Reshaping a minibinder for a bacterial hydrolase

The target is an alpha/beta hydrolase from Pseudomonadota. The site spans helices and loops, mixing aromatic and other nonpolar side chains with acidic ones.

Target sequence: MTDFVLVHGAWLGGWCWQRVVDRLHAMGHRTFAPSLTALGDRVHLLDDSVDMETQIADITGMITSYGLTNIVLCGHSYGGMIITAVADQLPDRVSALVYLDALVPEDGQSMFDTVPQFFADTFNEQAIPSGGSTVPPMSAEAFGVNEQDRTWVDDKGEDHPLKCFNQPIKLSGAYRAVTNRHYVLAPAFEHPSTHGFYDQFKDDPTWQTHTLEGGHHLMVDNPDGVVEILLKA

Starting binder, 77 residues: SAKETAERIAEKLRKAVEEGVDPDDLDEEDFLDEAEEFFKDVRGSLPEFYFKADEEQRKYIEKFVELYVEKMRKKRQ

Modelled complex:
């Protein structure tokens, strides 16, 4: 029995997956789209100690508590950091990794190490009003979200703990046991890191690569396309 | 507004590219002062312009932010 676990990116929450969740549920698939600590319906748990390891534990804790196996594990954007660490800790439970316009880390990298220095510099400056605690969200428009959805996406976005972005990931390499790997690019969103990952993996026979129409938040802009890929994984 | 400020900054950077200005010379004080208003708006558009910029424009945007960060570090000391 395949379970779908959908991990949101920076500033989002489980709410961003609703269109995908509704479709998978209508098909009879068990699907989980939790909010990471300090985001979405867990925003009340924000404190200065929340870091990337906290958010990795949110997902590993859910997987172990519910006894999930044979998981299609999907991460969007920053969520690529999370799913890679989850697969590294629980490789026997993960049947497929799906990187949805996402970051793909190597051992020792923070999220800031996977993107141009411009973003680390900008977000560090934008964290100063909170005393270095949180980074406020970029706009839905900046992420290329379709015009009709921009207002509600902006309304639901939350500040993200800075420690989630600058903490180096610890990977033993066990995640490489998950051989069913998919990278999904939003070509219309001109992020150099996601295009760089796509270009790297399209020539690597151990990856399956895909493109979908839409902005960066593909689960919002193109839920049908996202569901199609998740079902193939 | 931060969007208007980002558009002015982008236009100044575009002109600098056309004129062959050395990126290290983007250290003009009025240029950097405008950036302070941009960083006050947490939903500002400078990252949006970065995503739409070509490779050469991105180098100028990156240098601009680097110079701003250094100026503000000195100002805050």
């Amino acid at each position: 029995m395949t379970d779908f676990v959908l991990v949101h990116g920076a500033w989002l929450g489980g709410w961003c997956w609703q269109r995908v969740v509704d479709r998978l549920h209508a098909m009879g698939h068990r699907t989980f789209a939790p909010s990471l600590t300090a985001l979405g319906d867990r925003v009340h748990l924000l404190d200065d100690s929340v870091d990337m390891e906290t958010q990795i534990a949110d997902i590993t804790g859910m997987i172990t508590s519910y006894g999930l196996t044979n998981i299609v594990l999907c991460g969007h954007s920053y969520g690529g950091m999370i799913i890679t660490a989850v697969a590294d800790q629980l490789p026997d439970r993960v049947s497929a990794l799906v990187y949805l316009d996402a970051l793909v880390p190597e051992d020792g990298q923070s999220m800031f190490d996977t993107v141009p220095q411009f973003f680390a510099d900008t977000f560090n400056e934008q964290a100063i009003p909170s005393g270095g605690s949180t980074v406020p969200p970029m706009s839905a428009e900046a992420f290329g979200v379709n015009e009709q959805d921009r207002t509600w996406v902006d309304d639901k976005g939350e500040d993200h703990p800075l420690k989630c972005f600058n903490q180096p990931i610890k990977l033993s390499g066990a995640y490489r046991a998950v051989t069913n790997r998919h990278y999904v690019l939003a070509p219309a969103f001109e992020h150099p890191s996601t295009h760089g990952f796509y270009d790297q993996f399209k020539d690597d026979p151990t990856w399956q690569t895909h493109t979908l129409e839409g902005g960066h938040h593909l689960m919002v802009d193109n839920p049908d396309g996202v569901v199609e890929i998740l079902l193939k994984a | 507004s931060a969007k208007e400020t980002a558009e002015r900054i982008a236009e100044k950077l575009r002109k600098a590219v056309e004129e062959g200005v050395d990126p290290d010379d983007l250290d003009e004080e009025d240029f950097l002062d405008e950036a302070e208003e941009f960083f006050k708006d947490v939903r500002g558009s400078l990252p949006e312009f970065y995503f739409k910029a070509d490779e050469e424009q991105r180098k100028y945007i990156e240098k601009f932010v680097e110079l701003y960060v250094e100026k503000m570090r000195k100002k805050r000391q």

All structures here are modeled, so read every binding effect as a prediction, not a measurement. Each step changes the baseline, the best binder so far.

Q: Step 1 is P47L, in binder helix 3, where proline rests on target Phe118 and Met138. What would you expect it to do to binding?

A: Probably weaken it, so the baseline stays. Leucine also reaches target Thr122 and Phe123, but binder Leu46 and Ile61 lose target Phe118. The larger side chain may shift its neighbors.

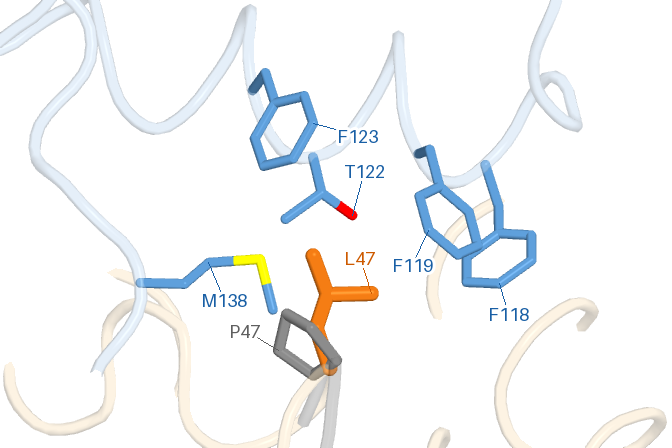
P47L near target Phe118, Thr122, Phe123 and Met138, with the old side chain gray, the new one orange and target residues blue. These views use one predicted model apiece and draw its polar contacts as dashes; a bond that most other predictions lack is treated as absent in the text.

Q: Step 2 is V42P, at a binder loop valine touching target Pro136. Is the prediction better, worse or a tie?

A: Better, and this becomes the baseline. Proline keeps that contact and adds packing and a backbone hydrogen bond with target Gln126. Its ring may steady the loop.

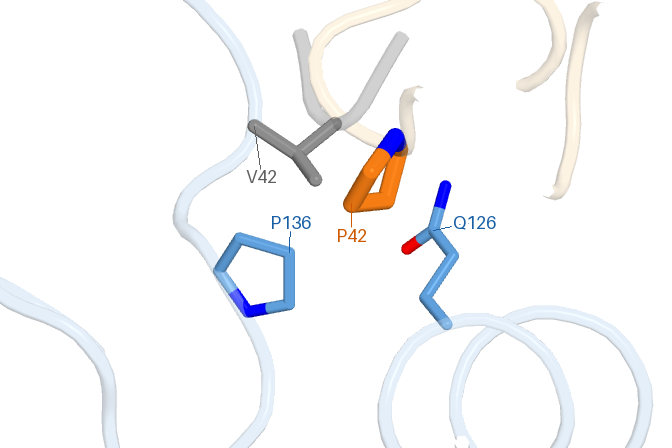
V42P beside target Gln126 and Pro136.

Q: Step 3 combines F38L and F39L in helix 2 with S45P in helix 3. Phe39 lies against target Thr122, Glu125 and Gln126, while Phe38 grazes target Gln126 and Ser45 grazes target Ser139. Is this a weaker binder?

A: It is predicted to be stronger, in fact, and all three changes carry forward. Leu39 keeps target Thr122 and makes a backbone hydrogen bond with Gln126; Leu38 and Pro45 have no lasting contact. Binder Arg43 gains target Pro137 and Ser139, suggesting a better seated loop, though no single change can be credited.

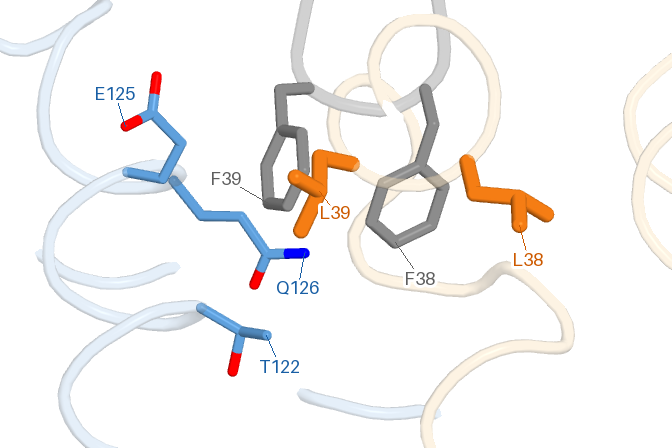
F39L and F38L near target Thr122, Glu125 and Gln126.

Q: Step 4 combines L39A, P47K and R58Y. Leu39 meets target Thr122 and Gln126, and Pro47 meets target Met138. Arg58, in helix 4, touches target Pro192 and hydrogen-bonds to the Glu190 backbone. Do these changes loosen the hold?

A: Yes, the predicted hold drops sharply, with no reliable pose, and the baseline stays. Burying lysine among nonpolar groups could be costly, but the other changes may share the blame.

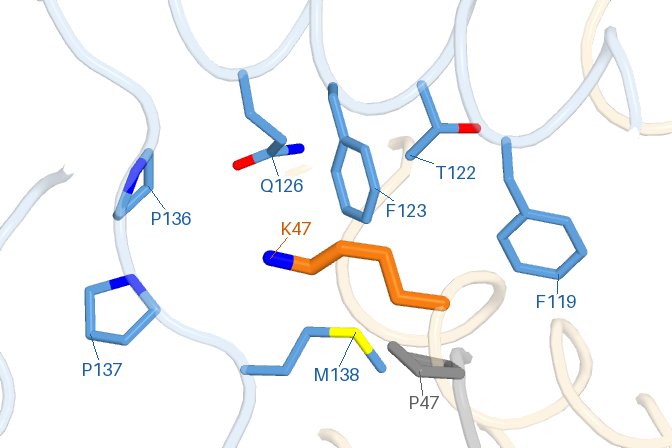
P47K among target Phe119, Phe123, Pro136 and Met138.

Q: Step 5 brings Y50E, V65I and R76Q. In helix 3, Tyr50 covers target Pro116, Phe118 and Phe119. In helix 4, Val65 touches target Phe118 and Thr122, and Arg76 forms a salt bridge with target Glu125. What happens to binding?

A: It probably weakens greatly, and the changes are dropped. No dependable pose emerges. A charge facing aromatic rings and a lost salt bridge are both plausible causes.

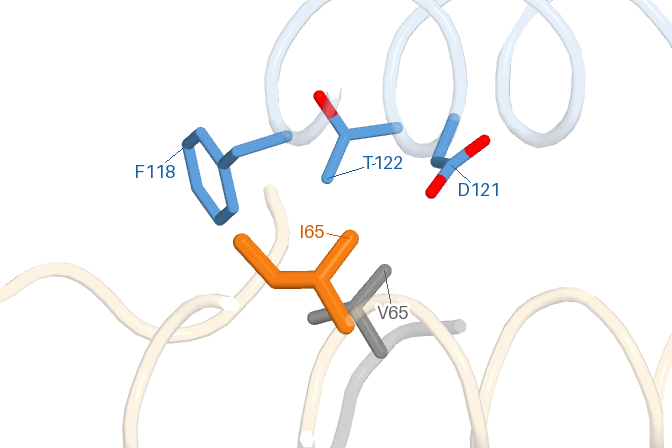
V65I, laid onto the earlier design's pose, near target Phe118, Asp121 and Thr122.

Q: Step 6 makes E62D, Y68R and R76K in helix 4. Glu62 brushes target Pro116 and Phe118, while Tyr68 packs against target Glu125 and Arg76 pairs with it. Better, worse or a tie?

A: Far worse in the prediction, with no trustworthy pose, so the baseline stands. Two swaps preserve charge, hinting that shape matters too, but the cause cannot be isolated.

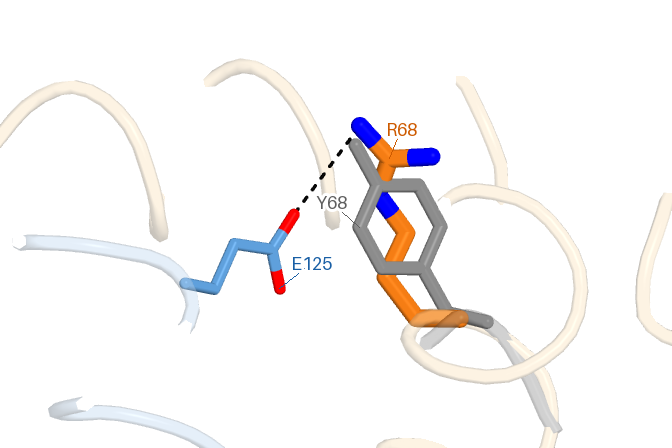
Y68R beside target Glu125.

Q: Step 7 is R43Y. This loop arginine touches target Pro137, Ser139 and Asp154, hydrogen-bonds to the Pro137 and Asp154 backbones, and forms a salt bridge with Asp154. Does the change weaken binding?

A: Yes, greatly in the model, and it is discarded. Tyrosine keeps only the packing on target Pro137, and binder Leu39 loses its contacts. A neutral ring apparently cannot replace arginine's charge and multiple hydrogen-bond donors.

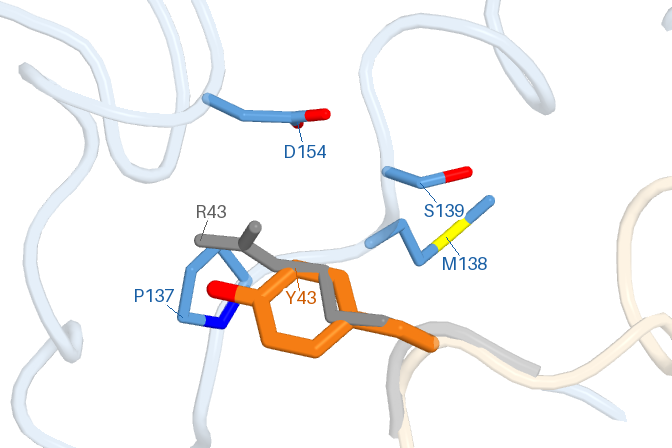
R43Y near target Pro137, Met138, Ser139 and Asp154.

Q: Step 8 is R76A alone, at the arginine paired with target Glu125. Does it reduce the hold?

A: Yes, the predicted hold is reduced, so arginine stays. Short, uncharged alanine makes no lasting contact, and the missing salt bridge likely explains the loss.

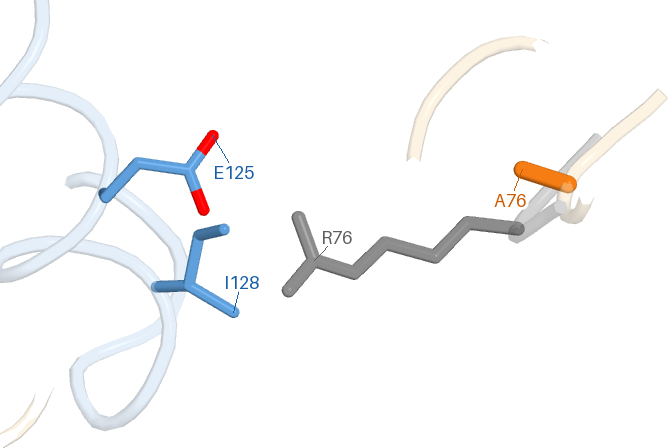
R76A near target Glu125 and Ile128.

Q: Step 9 joins L39V, P42A and V69I. Leu39 meets target Thr122 and Gln126, Pro42 touches target Pro136, and Val69 in helix 4 skims target Asp121 and Glu125. What effect would you expect?

A: Probably next to none, and the baseline remains. Val39 trades target Thr122 for Glu125 and keeps the backbone bond, Ala42 touches target Gln126 and Pro136, and Ile69 packs against both acids. These positions seem to tolerate modest nonpolar swaps, unless gains and losses cancel.

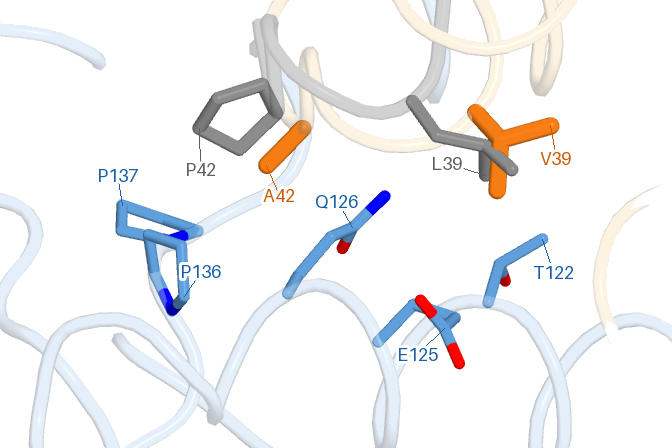
P42A and L39V near target Thr122, Glu125, Gln126 and Pro136.

Q: Step 10 is E62W, at the glutamate just brushing target Pro116 and Phe118. How would you tag it: better, worse or tie?

A: Much worse by prediction, and it is set aside. The model finds no convincing pose. Tryptophan may be too bulky here, even beside a nonpolar patch.

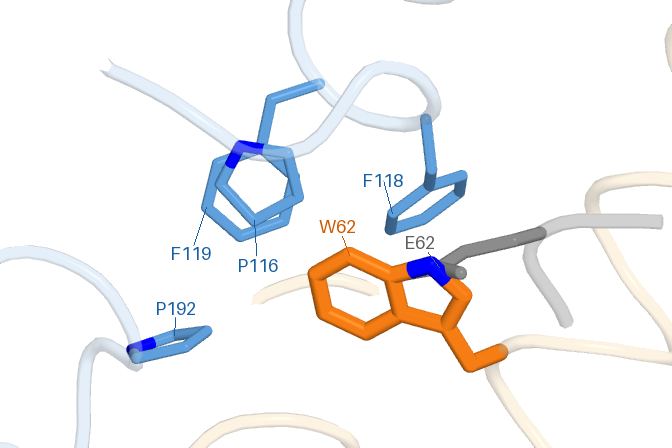
E62W near target Pro116, Phe118, Phe119 and Pro192.

Q: Step 11 is L46I, in helix 3, where leucine leans on target Phe118. Does this make a weaker binder?

A: Yes, a much weaker predicted binder, so leucine stays. Isoleucine has no steady contact, and binder Leu39 and Tyr68 lose packing too. Branching next to the backbone may suit this spot poorly.

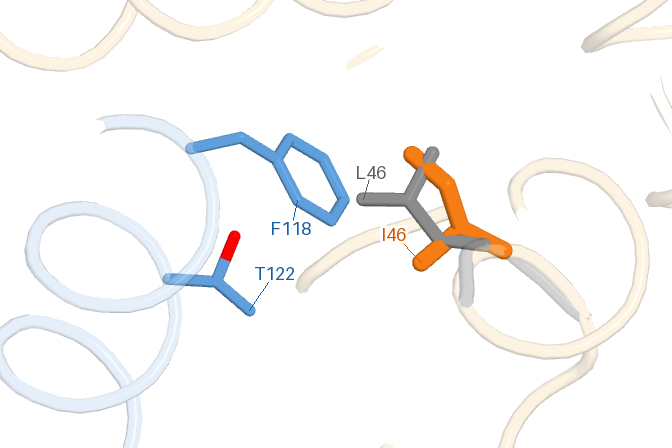
L46I near target Phe118 and Thr122.

Q: Step 12 is E28V, at a helix 2 glutamate with no steady target contact. Does it lessen the hold?

A: No, the predicted hold becomes firmer, giving a new baseline. Valine makes no steady contact either, and binder Tyr68 loses target Glu125. The contacts do not explain the gain.

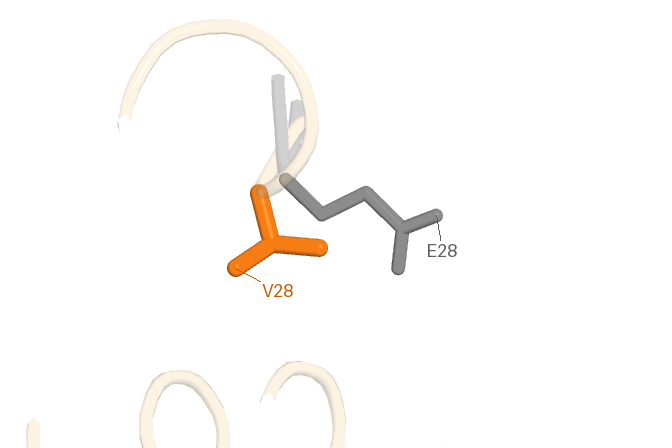
E28V, with no target residue close enough to draw.

Q: Step 13 combines P42Q, L46V and E48I. Pro42 touches target Pro136, Leu46 touches target Phe118, and Glu48 in helix 3 sits near the like-charged target Glu141. What should happen to binding?

A: It probably weakens severely, and the baseline holds. Gln42 spreads across target Phe123, Gln126 and Pro136 through Met138, Val46 keeps Phe118, and Ile48 meets target Glu141 and Ala142. However, binder Leu39, Arg43 and Tyr50 each lose a contact. Crowding at 42 or branching at 46 might outweigh any relief from repulsion.

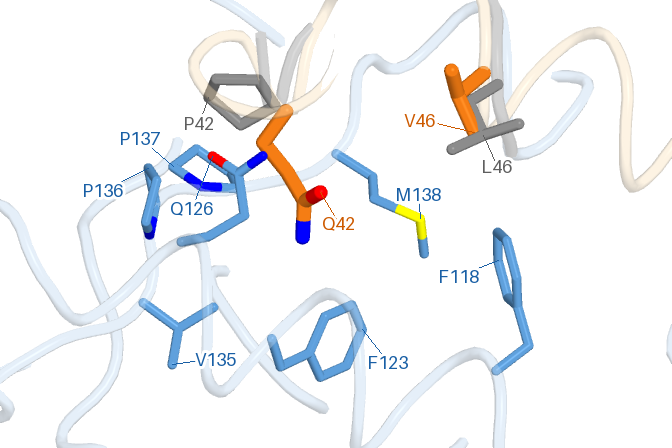
P42Q and L46V near target Phe118, Phe123, Gln126, Pro136 and Met138.

Q: Step 14 is Y50L, at the tyrosine lying against target Pro116, Phe118, Phe119 and Pro192. Better, worse or a tie?

A: The prediction is far worse, without a reliable pose, so tyrosine stays. Being nonpolar seems insufficient; this patch likely needs a broad, flat ring.

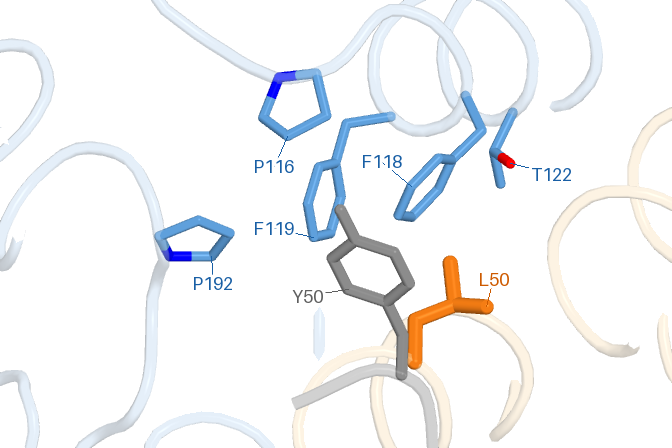
Y50L among target Pro116, Phe118, Phe119 and Pro192.

Q: Step 15 is R58Q, at the arginine that touches target Pro192 and bonds to the Glu190 backbone. Is the result a weaker binder?

A: Not weaker, just about equivalent in the model, and the baseline is kept. Glutamine preserves both interactions, suggesting that donating a hydrogen bond matters more here than charge.

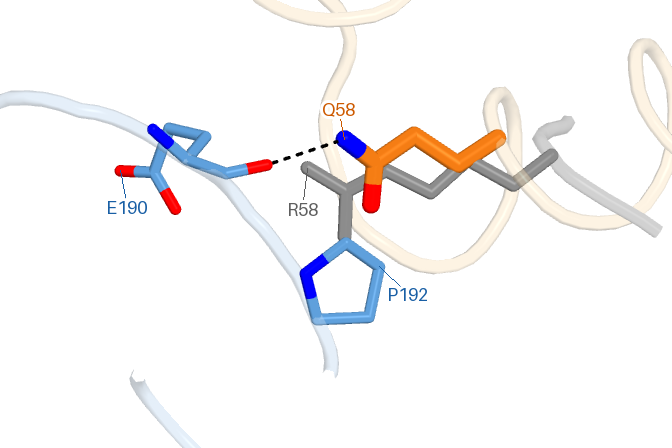
R58Q beside target Glu190 and Pro192.

Q: Step 16 is Y50P, again at the ring covering target Pro116, Phe118, Phe119 and Pro192. Does the hold suffer?

A: Yes, the predicted hold falls steeply, no credible pose appears, and the change is dropped. Proline likely forfeits the aromatic packing and may also distort helix 3.

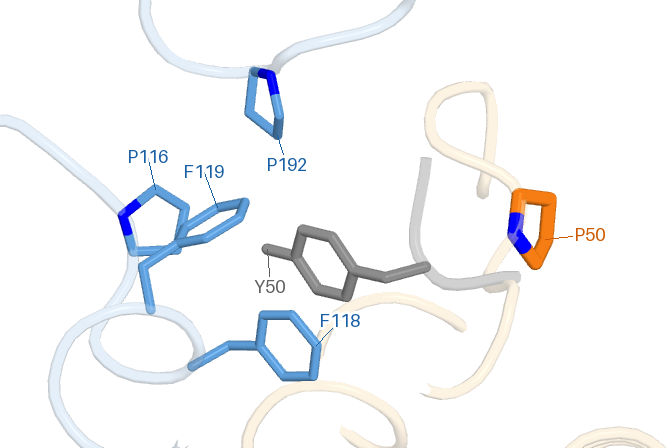
Y50P, laid onto the earlier design's pose, near target Pro116, Phe118, Phe119 and Pro192.

Q: Step 17 combines A35L in helix 2 with F64I and R73K in helix 4. Ala35 and Phe64 have no steady target contact, and Arg73 grazes target Asn124 and Glu125. What would you expect for binding?

A: It probably strengthens, and all three changes enter the baseline. None of the new residues holds a target contact, while binder Val69 moves from target Glu125 to Asp121. Altered packing within the binder is possible, but the contacts leave the gain unexplained.

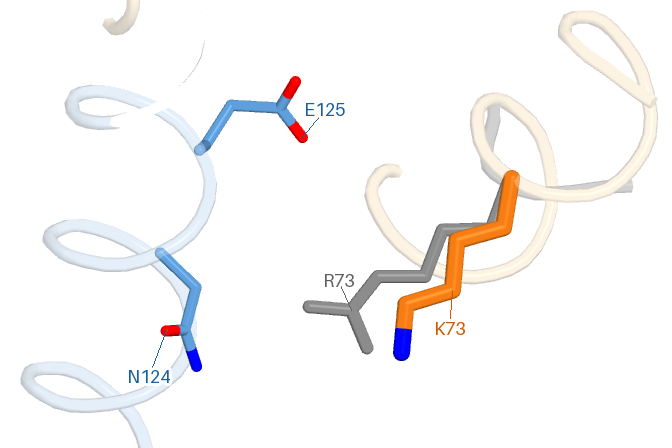
R73K near target Asn124 and Glu125.

This baseline is the best design overall, carrying E28V, A35L, F38L, F39L, V42P, S45P, F64I and R73K. It is predicted to bind far better than the start, with a confidently modeled interface.

Final binder: SAKETAERIAEKLRKAVEEGVDPDDLDVEDFLDELEELLKDPRGPLPEFYFKADEEQRKYIEKIVELYVEKMKKKRQ

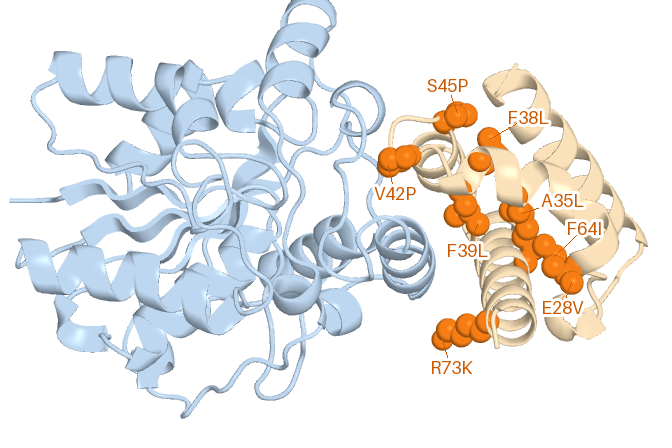
The final complex, with the target pale blue, the binder pale orange and side chains that differ from the start as orange spheres.

The predictions favor close nonpolar packing around target Phe118, Phe119 and Met138, with an aromatic ring at binder position 50, leucine at 46 and compact proline at 47. Binder Phe51, Ile61 and Val65 complete this patch, though none is tested alone. Around it, the models favor binder Arg43 against target Asp154, binder Arg76 against target Glu125, and a hydrogen-bond donor at 58 for the target Glu190 backbone. Modest nonpolar side chains suit binder positions 39 and 42, near target Gln126 and Pro136.

The predictions argue against removing the ring at 50 or either arginine salt bridge, branching next to the backbone at 46, and adding bulk at 47 or 62. Extra contacts alone do not assure better predicted binding, and positions outside the interface can matter too.